Nanobody mutations against durum wheat heat shock protein 70

Target, heat shock protein 70 from Triticum turgidum subsp. durum: MVQEAEEFAEDRKVRDKVDARNKLEACIYSAQPTANGELGDKMDDGDREKVREAAREAIDWLEANPEADKDDYVEKLKQLEDVCSPAFATAYGNSGGGHDDDAEEDNDQDEL

Starting nanobody (VHH): EVQLVESGGGLVQAGGSLRLSCVASGITLGNGALAWYRQPPGNERDWVATIRGGKPLYADSVKGRFTVSRDNAKNTLYLQMNSLEPEDTATYYCWDWNNHIWGQGTLVTVSS

Folding the sequences together gives this model.
Amino acid sequence: MVQEAEEFAEDRKVRDKVDARNKLEACIYSAQPTANGELGDKMDDGDREKVREAAREAIDWLEANPEADKDDYVEKLKQLEDVCSPAFATAYGNSGGGHDDDAEEDNDQDEL
Amino acid sequence: EVQLVESGGGLVQAGGSLRLSCVASGITLGNGALAWYRQPPGNERDWVATIRGGKPLYADSVKGRFTVSRDNAKNTLYLQMNSLEPEDTATYYCWDWNNHIWGQGTLVTVSS
Repeated sequence: MVQEAEEFAEDRKVRDKVDARNKLEACIYSAQPTANGELGDKMDDGDREKVREAAREAIDWLEANPEADKDDYVEKLKQLEDVCSPAFATAYGNSGGGHDDDAEEDNDQDEL
Repeated sequence: EVQLVESGGGLVQAGGSLRLSCVASGITLGNGALAWYRQPPGNERDWVATIRGGKPLYADSVKGRFTVSRDNAKNTLYLQMNSLEPEDTATYYCWDWNNHIWGQGTLVTVSS
């Protein structure tokens, strides 16, 4: 009973670290092909390049830091999101996806 | 456990239709940005459509043929695919921008 509870706690800690790494990788897997594909074609050129650079830097960081902990992955994910979220929101507004022409609400929504 | 599960893929003849579903569990999809991506065999994953709130945006390659929608009561994202072409053959993935999670994918094969 106690040994099983301790095993579950250790398993959860390892799982939390792996989950944080997986989320970072998942975000890279969305950012890189998005910037290179049809959504990237709808971005401002500067935003597209920022997303590409951020994704490449995150890949390089992962390779350089195989023993990073959970908090390192969370921080890196935040850094990538801070670049990607505004770029994707701008692409959405530039493409008229639900904005019709007269709105000044090409605002910087935080959600993607 | 937090997961997205796609379904509805299969073999269909060119000109046919399929409806994909992506059911979320362990999280609420809400009004955040949700997307469909697809990965053709041997190629990179590419963006297909995003819906944010009730407002969709589509890749030019699918515009007019595909419709993305969301049913928050069922915690489900949909992709209605009409007038399918062999070039639409791919594994289709749902992606939640806010929660940084991919579905497992559902294979769509369009025969000529």

The site is mostly helical. In the starting design, the binder's CDR3 lies against target Lys23, Ala26, Cys27, Ser30, Glu81 and Phe88, and CDR2 gathers around target Tyr92. Framework residues add contacts that include target Thr34, Glu38, Leu39 and Lys42. Numbering is sequential along each chain and follows no antibody scheme.

All structures and binding outcomes here are computed, and none is measured. Each trial makes one mutation in the working design, meaning the best design so far.

Trial 1. With leucine 57 changed to arginine, the binder's predicted affinity falls sharply. Leu57, in CDR2, rests against target Lys42, Tyr92 and Ser95, whereas the arginine variant cannot be placed reliably. A long, positively charged side chain probably fits poorly beside the target's lysine.

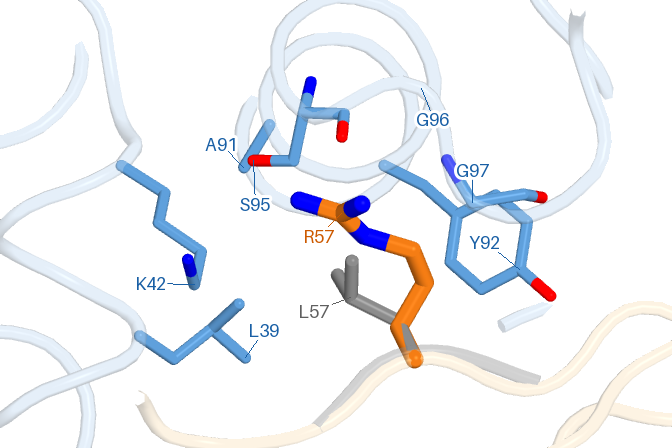
Leucine 57 to arginine, overlaid on the earlier pose near target Lys42, Tyr92 and Ser95, with the old side chain gray, the new one orange and target residues blue. Here and below, any dashes link polar atoms that lie close in one sampled model; the text follows the consensus of the predictions, so the two can differ.

Trial 2. The thing to know about tryptophan 97 to phenylalanine is that it greatly weakens the modelled interaction. Trp97, in CDR3, lies against target Ser30 and Phe88, and the variant has no dependable pose. The smaller ring may be unable to span these two helical positions.

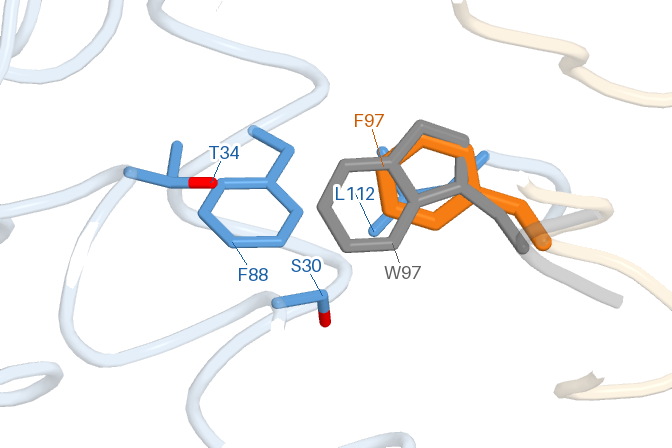
Tryptophan 97 to phenylalanine, overlaid on the earlier pose, with target Ser30, Thr34 and Phe88.

Trial 3. Mutating tryptophan 97 to arginine lowers predicted affinity steeply. Again, no convincing arrangement replaces the packing on target Ser30 and Phe88. Since neither a smaller aromatic nor a long cation substitutes, the broad indole ring seems to matter.

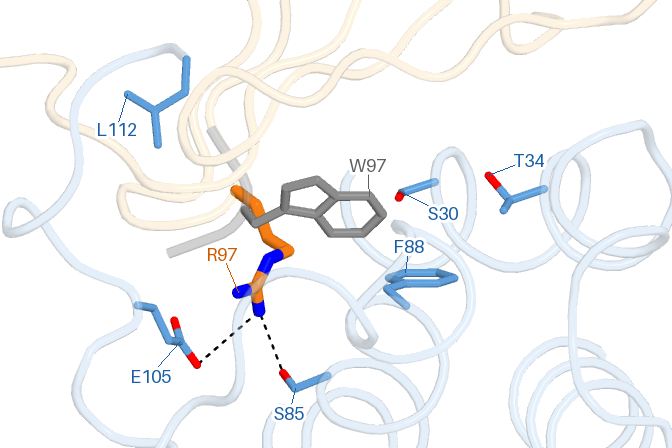
Tryptophan 97 to arginine, with target Ser30, Thr34 and Phe88.

Trial 4. Alanine 33 to tryptophan is computed to be favorable for binding. Ala33, in CDR1, has no stable contact, while tryptophan reaches target Phe88, Ala89 and Tyr92. Covering this aromatic helix face apparently outweighs the loss of binder Trp102's contact with target Tyr29. Trp33 enters the working design.

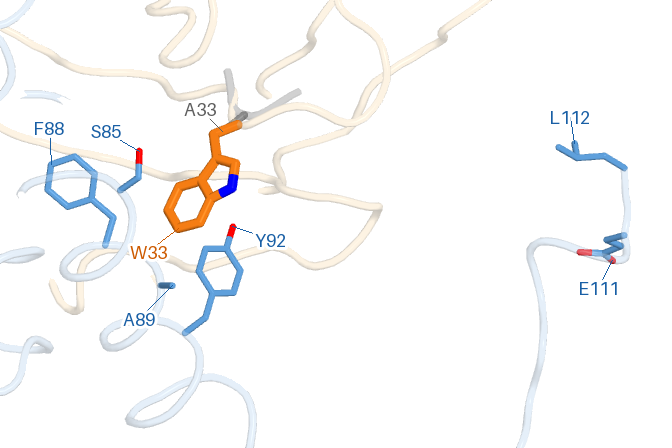
Alanine 33 to tryptophan, with target Phe88, Ala89 and Tyr92.

Trial 5. With asparagine 99 changed to histidine, predicted affinity stays about where it was. Either residue at this CDR3 position only grazes target Lys23. Binder His100 loses its contact with target Cys27 at no evident cost. The mutation is not kept.

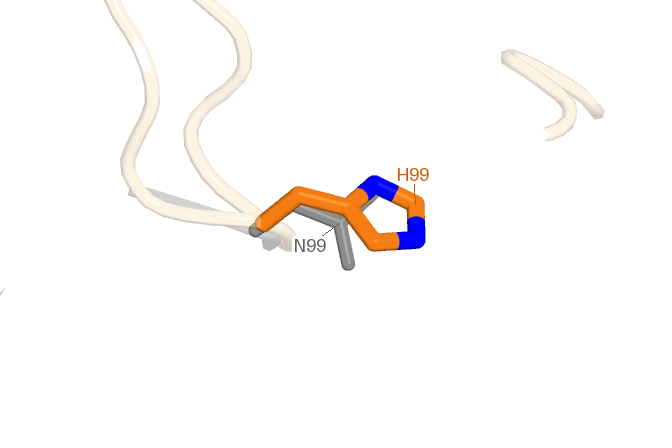
Asparagine 99 to histidine, with no target residue near enough to draw.

Trial 6. The main point about asparagine 98 to tyrosine is that it weakens the predicted interaction. This CDR3 position holds no lasting contact before or after. Binder Trp33 loses its packing on target Ala89, so the effect may be indirect, but the contacts give no clear cause.

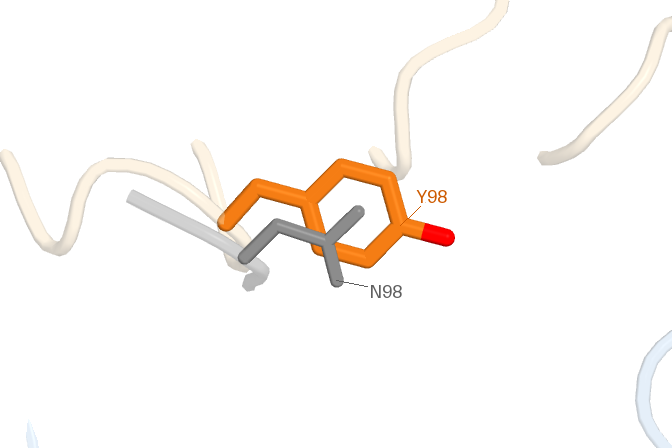
Asparagine 98 to tyrosine, with no target residue in drawing range.

Trial 7. Introducing tyrosine 58 to phenylalanine keeps the expected affinity roughly level. Both rings, in CDR2, merely brush target Lys42, which suggests that the hydroxyl adds little. The working design retains Tyr58.

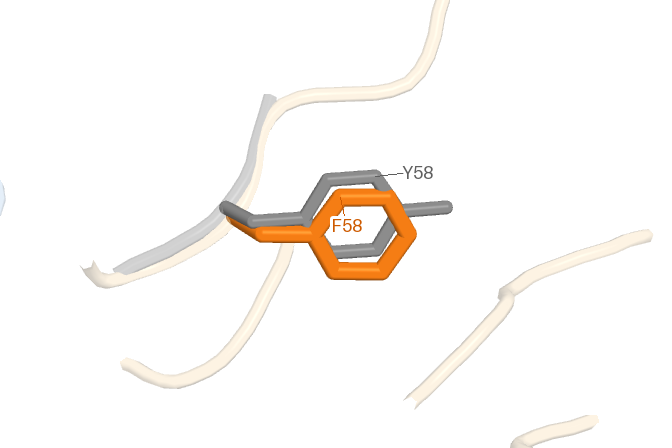
Tyrosine 58 to phenylalanine, with no target residue close enough to show.

Trial 8. Histidine 100 to glycine is strongly unfavorable in the prediction. His100, in CDR3, sits against target Lys23, Cys27, Leu77 and Glu81 and hydrogen-bonds to that glutamate. Glycine has no side chain for either job, which probably explains why the variant lacks a reliable pose.

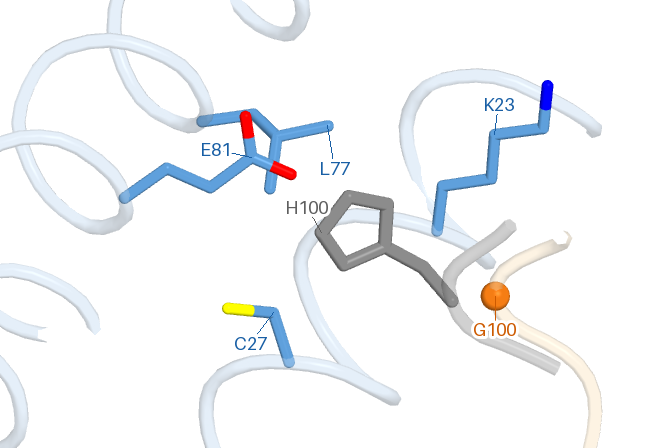
Histidine 100 to glycine, with target Lys23, Cys27, Leu77 and Glu81.

Trial 9. With tyrosine 58 changed to arginine, computed affinity is about the same. Arginine, like tyrosine, only skims target Lys42. Tolerance of both rings and a charge suggests a peripheral side chain, and Tyr58 stays.

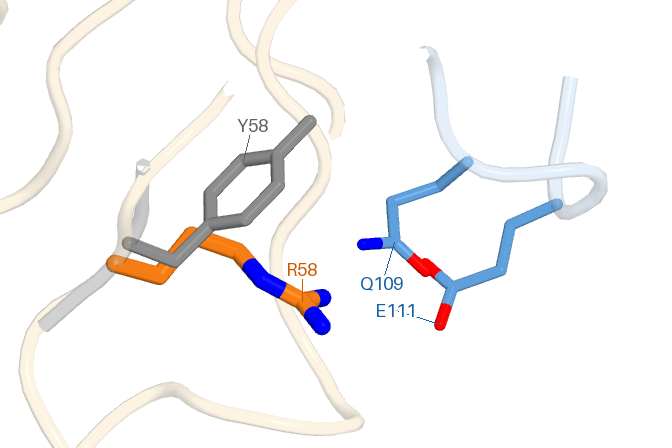
Tyrosine 58 to arginine, with target Gln109 and Glu111.

Trial 10. What matters about lysine 55 to arginine is that it weakens the modelled interaction. This CDR2 residue keeps its backbone hydrogen bond to target Tyr92 and now also packs against that residue, while binder Arg52 ceases to. The exchange may be a poor one even though the charge is conserved.

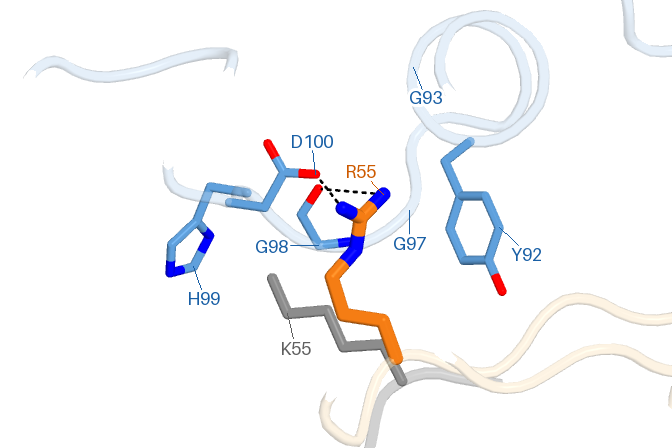
Lysine 55 to arginine, with target Tyr92, Gly93 and Gly98.

Trial 11. Mutating histidine 100 to leucine lowers predicted affinity. Leucine still meets target Lys23 and Leu77 but loses Cys27 and Glu81, including the hydrogen bond. A nonpolar side chain appears to do only part of histidine's work.

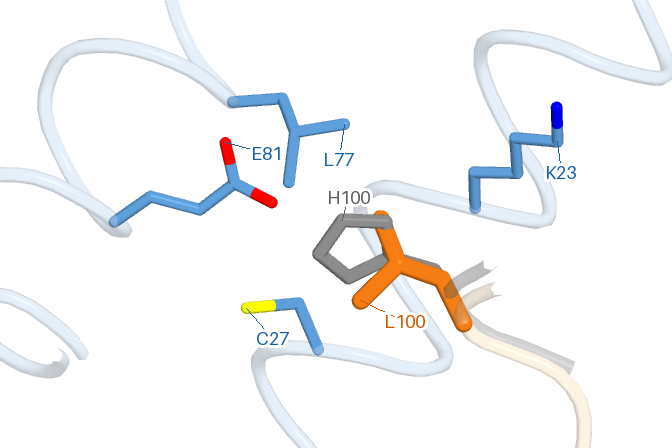
Histidine 100 to leucine, with target Lys23, Cys27, Leu77 and Glu81.

Trial 12. Tryptophan 33 to proline is unfavorable for predicted binding. The packing on target Phe88, Ala89 and Tyr92 disappears, proline makes no stable contact, and the binder shifts. Its small ring presumably cannot reach the helix.

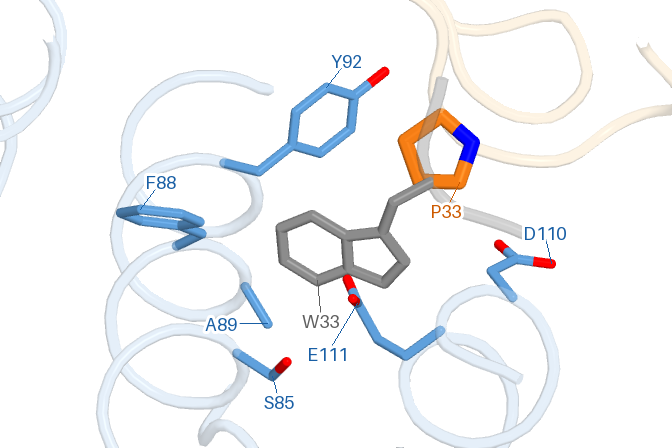
Tryptophan 33 to proline, with target Phe88, Ala89 and Tyr92.

Trial 13. With leucine 57 changed to alanine, predicted affinity rises. Alanine keeps the contact with target Tyr92 and gives up target Lys42, and the binder repositions. Binder Trp33 trades target Ala89 for Ser85 and gains a hydrogen bond to target Tyr92, while binder Asp46 now meets target Gly37. Binder Trp47 and Arg52 lose their packing on target Glu38 and Tyr92, respectively. A smaller side chain may let the binder settle better, which would also fit the result with arginine. Ala57 joins Trp33 in the working design.

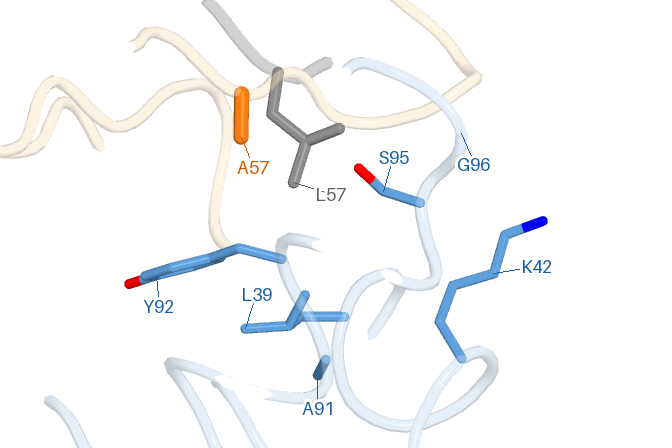
Leucine 57 to alanine, with target Lys42, Tyr92 and Ser95.

Trial 14. The thing to know about tryptophan 33 to isoleucine is that it severely weakens the predicted interaction. Tryptophan covers target Ser85, Phe88 and Tyr92 and hydrogen-bonds to the tyrosine, which isoleucine hardly reaches. The pose moves: binder Trp97 exchanges target Ser30 for Cys84, and binder Tyr37 loses its hydrogen bond to that serine. Hydrophobicity alone seems insufficient here.

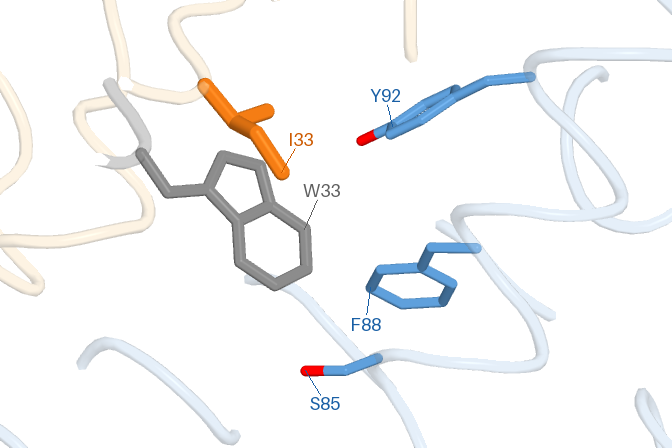
Tryptophan 33 to isoleucine, with target Ser85, Phe88 and Tyr92.

Trial 15. Introducing tryptophan 95 to leucine roughly preserves computed affinity. Trp95, in CDR3, contacts target Ala26, Cys27 and Ser30 and hydrogen-bonds to the serine. Leucine only brushes that serine, and binder Tyr37 also loses its bond to it. New packing may compensate, as binder Trp33, Trp47 and Trp97 gain target Ala89, Ser95 and Cys84, respectively. The working design keeps Trp95.

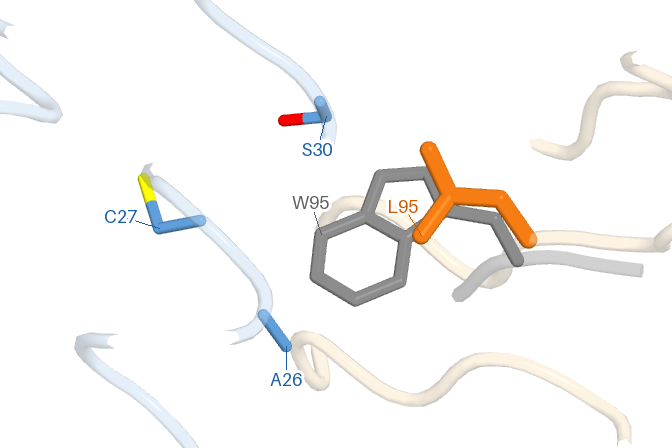
Tryptophan 95 to leucine, with target Ala26, Cys27 and Ser30.

Trial 16. Histidine 100 to asparagine is predicted to be highly unfavorable. His100 at this stage contacts target Lys23, Leu77 and Glu81, still with its hydrogen bond, and the variant cannot be positioned with confidence. Asparagine can donate hydrogen bonds but probably lacks the ring's reach and packing surface.

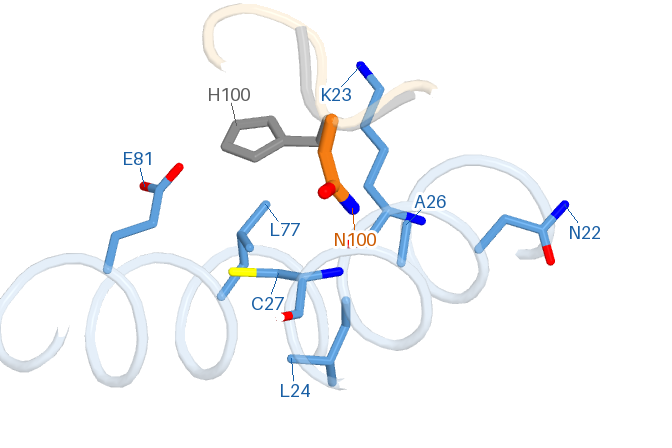
Histidine 100 to asparagine, overlaid on the earlier pose, with target Lys23, Leu77 and Glu81.

Trial 17. With histidine 100 changed to leucine, now alongside Ala57, predicted affinity drops sharply. As in trial 11, leucine keeps target Lys23 and Leu77 and loses Glu81. This time the pose also moves, binder Ala57 leaves target Tyr92, and binder Lys63 loses its hydrogen bond to the backbone of target Ser95. The repositioned binder may depend more heavily on its histidine.

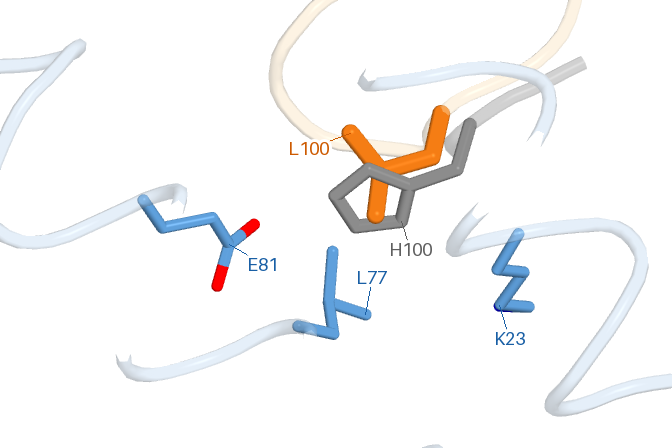
Histidine 100 to leucine, with target Lys23, Leu77 and Glu81.

Trial 18. The main point about tryptophan 33 to methionine is that it weakens the modelled interaction. Methionine rests on target Tyr92 without the hydrogen bond and misses Ser85 and Phe88. Binder Tyr37 and Trp95 both lose hydrogen bonds to target Ser30. A flexible chain seems to replace only part of the flat indole surface.

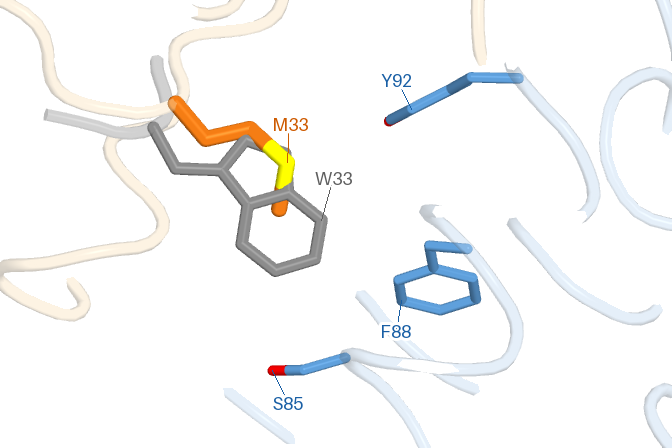
Tryptophan 33 to methionine, with target Ser85, Phe88 and Tyr92.

Trial 19. Mutating proline 56 to phenylalanine greatly lowers predicted affinity. Pro56 has no persistent contact and phenylalanine only grazes target Gly96, so contacts do not explain the drop. Proline may help hold CDR2 in shape.

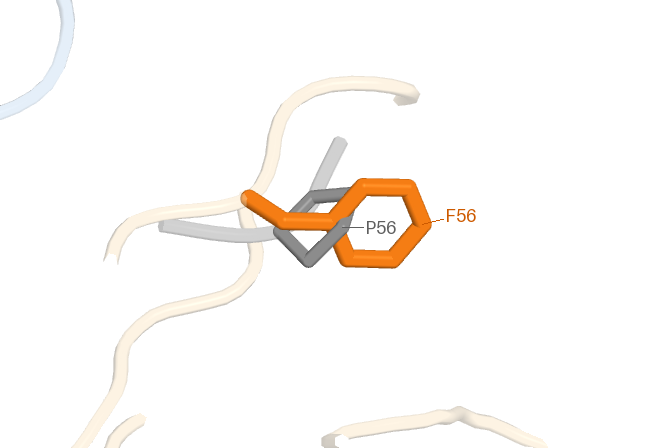
Proline 56 to phenylalanine, with no target residue near enough to draw.

The best design overall carries alanine 33 to tryptophan and leucine 57 to alanine. It is predicted to bind far better than the start, with moderate confidence in the modelled interface.

Final sequence: EVQLVESGGGLVQAGGSLRLSCVASGITLGNGWLAWYRQPPGNERDWVATIRGGKPAYADSVKGRFTVSRDNAKNTLYLQMNSLEPEDTATYYCWDWNNHIWGQGTLVTVSS

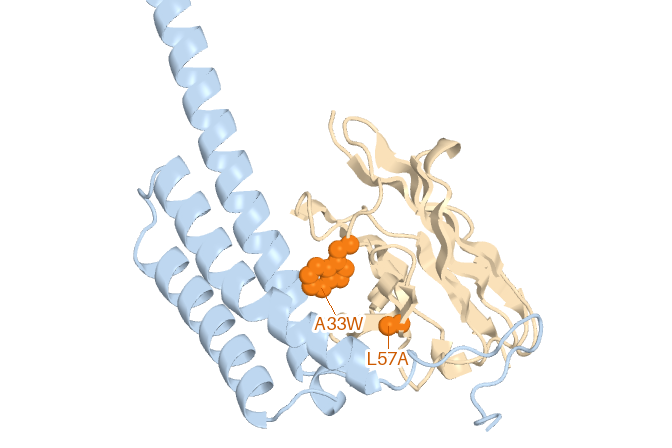
The whole final complex, with the target pale blue, the binder pale orange and the side chains that differ from the start as orange spheres.

Against this target, the predictions favor large rings on the helix faces: binder Trp33 over target Ser85, Phe88 and Tyr92, and binder Trp97 across target Cys27, Ser30 and Phe88. They also favor histidine at binder position 100, where it combines packing with a hydrogen bond to target Glu81, and a small side chain at position 57 beside target Tyr92. The framework adds polar contacts that no trial tests directly, including binder Tyr37 with target Ser30 and Thr34, binder Ser61 with target Glu38, and a salt bridge from binder Asp60 to target Lys42.

Binder positions 58, 95 and 99 tolerate the substitutions tried, without predicted gain. The predictions argue against replacing Trp33, Trp97 or His100, against arginine at 55 or 57, and against phenylalanine at 56 or tyrosine at 98, even though those last two positions make little or no contact with the target.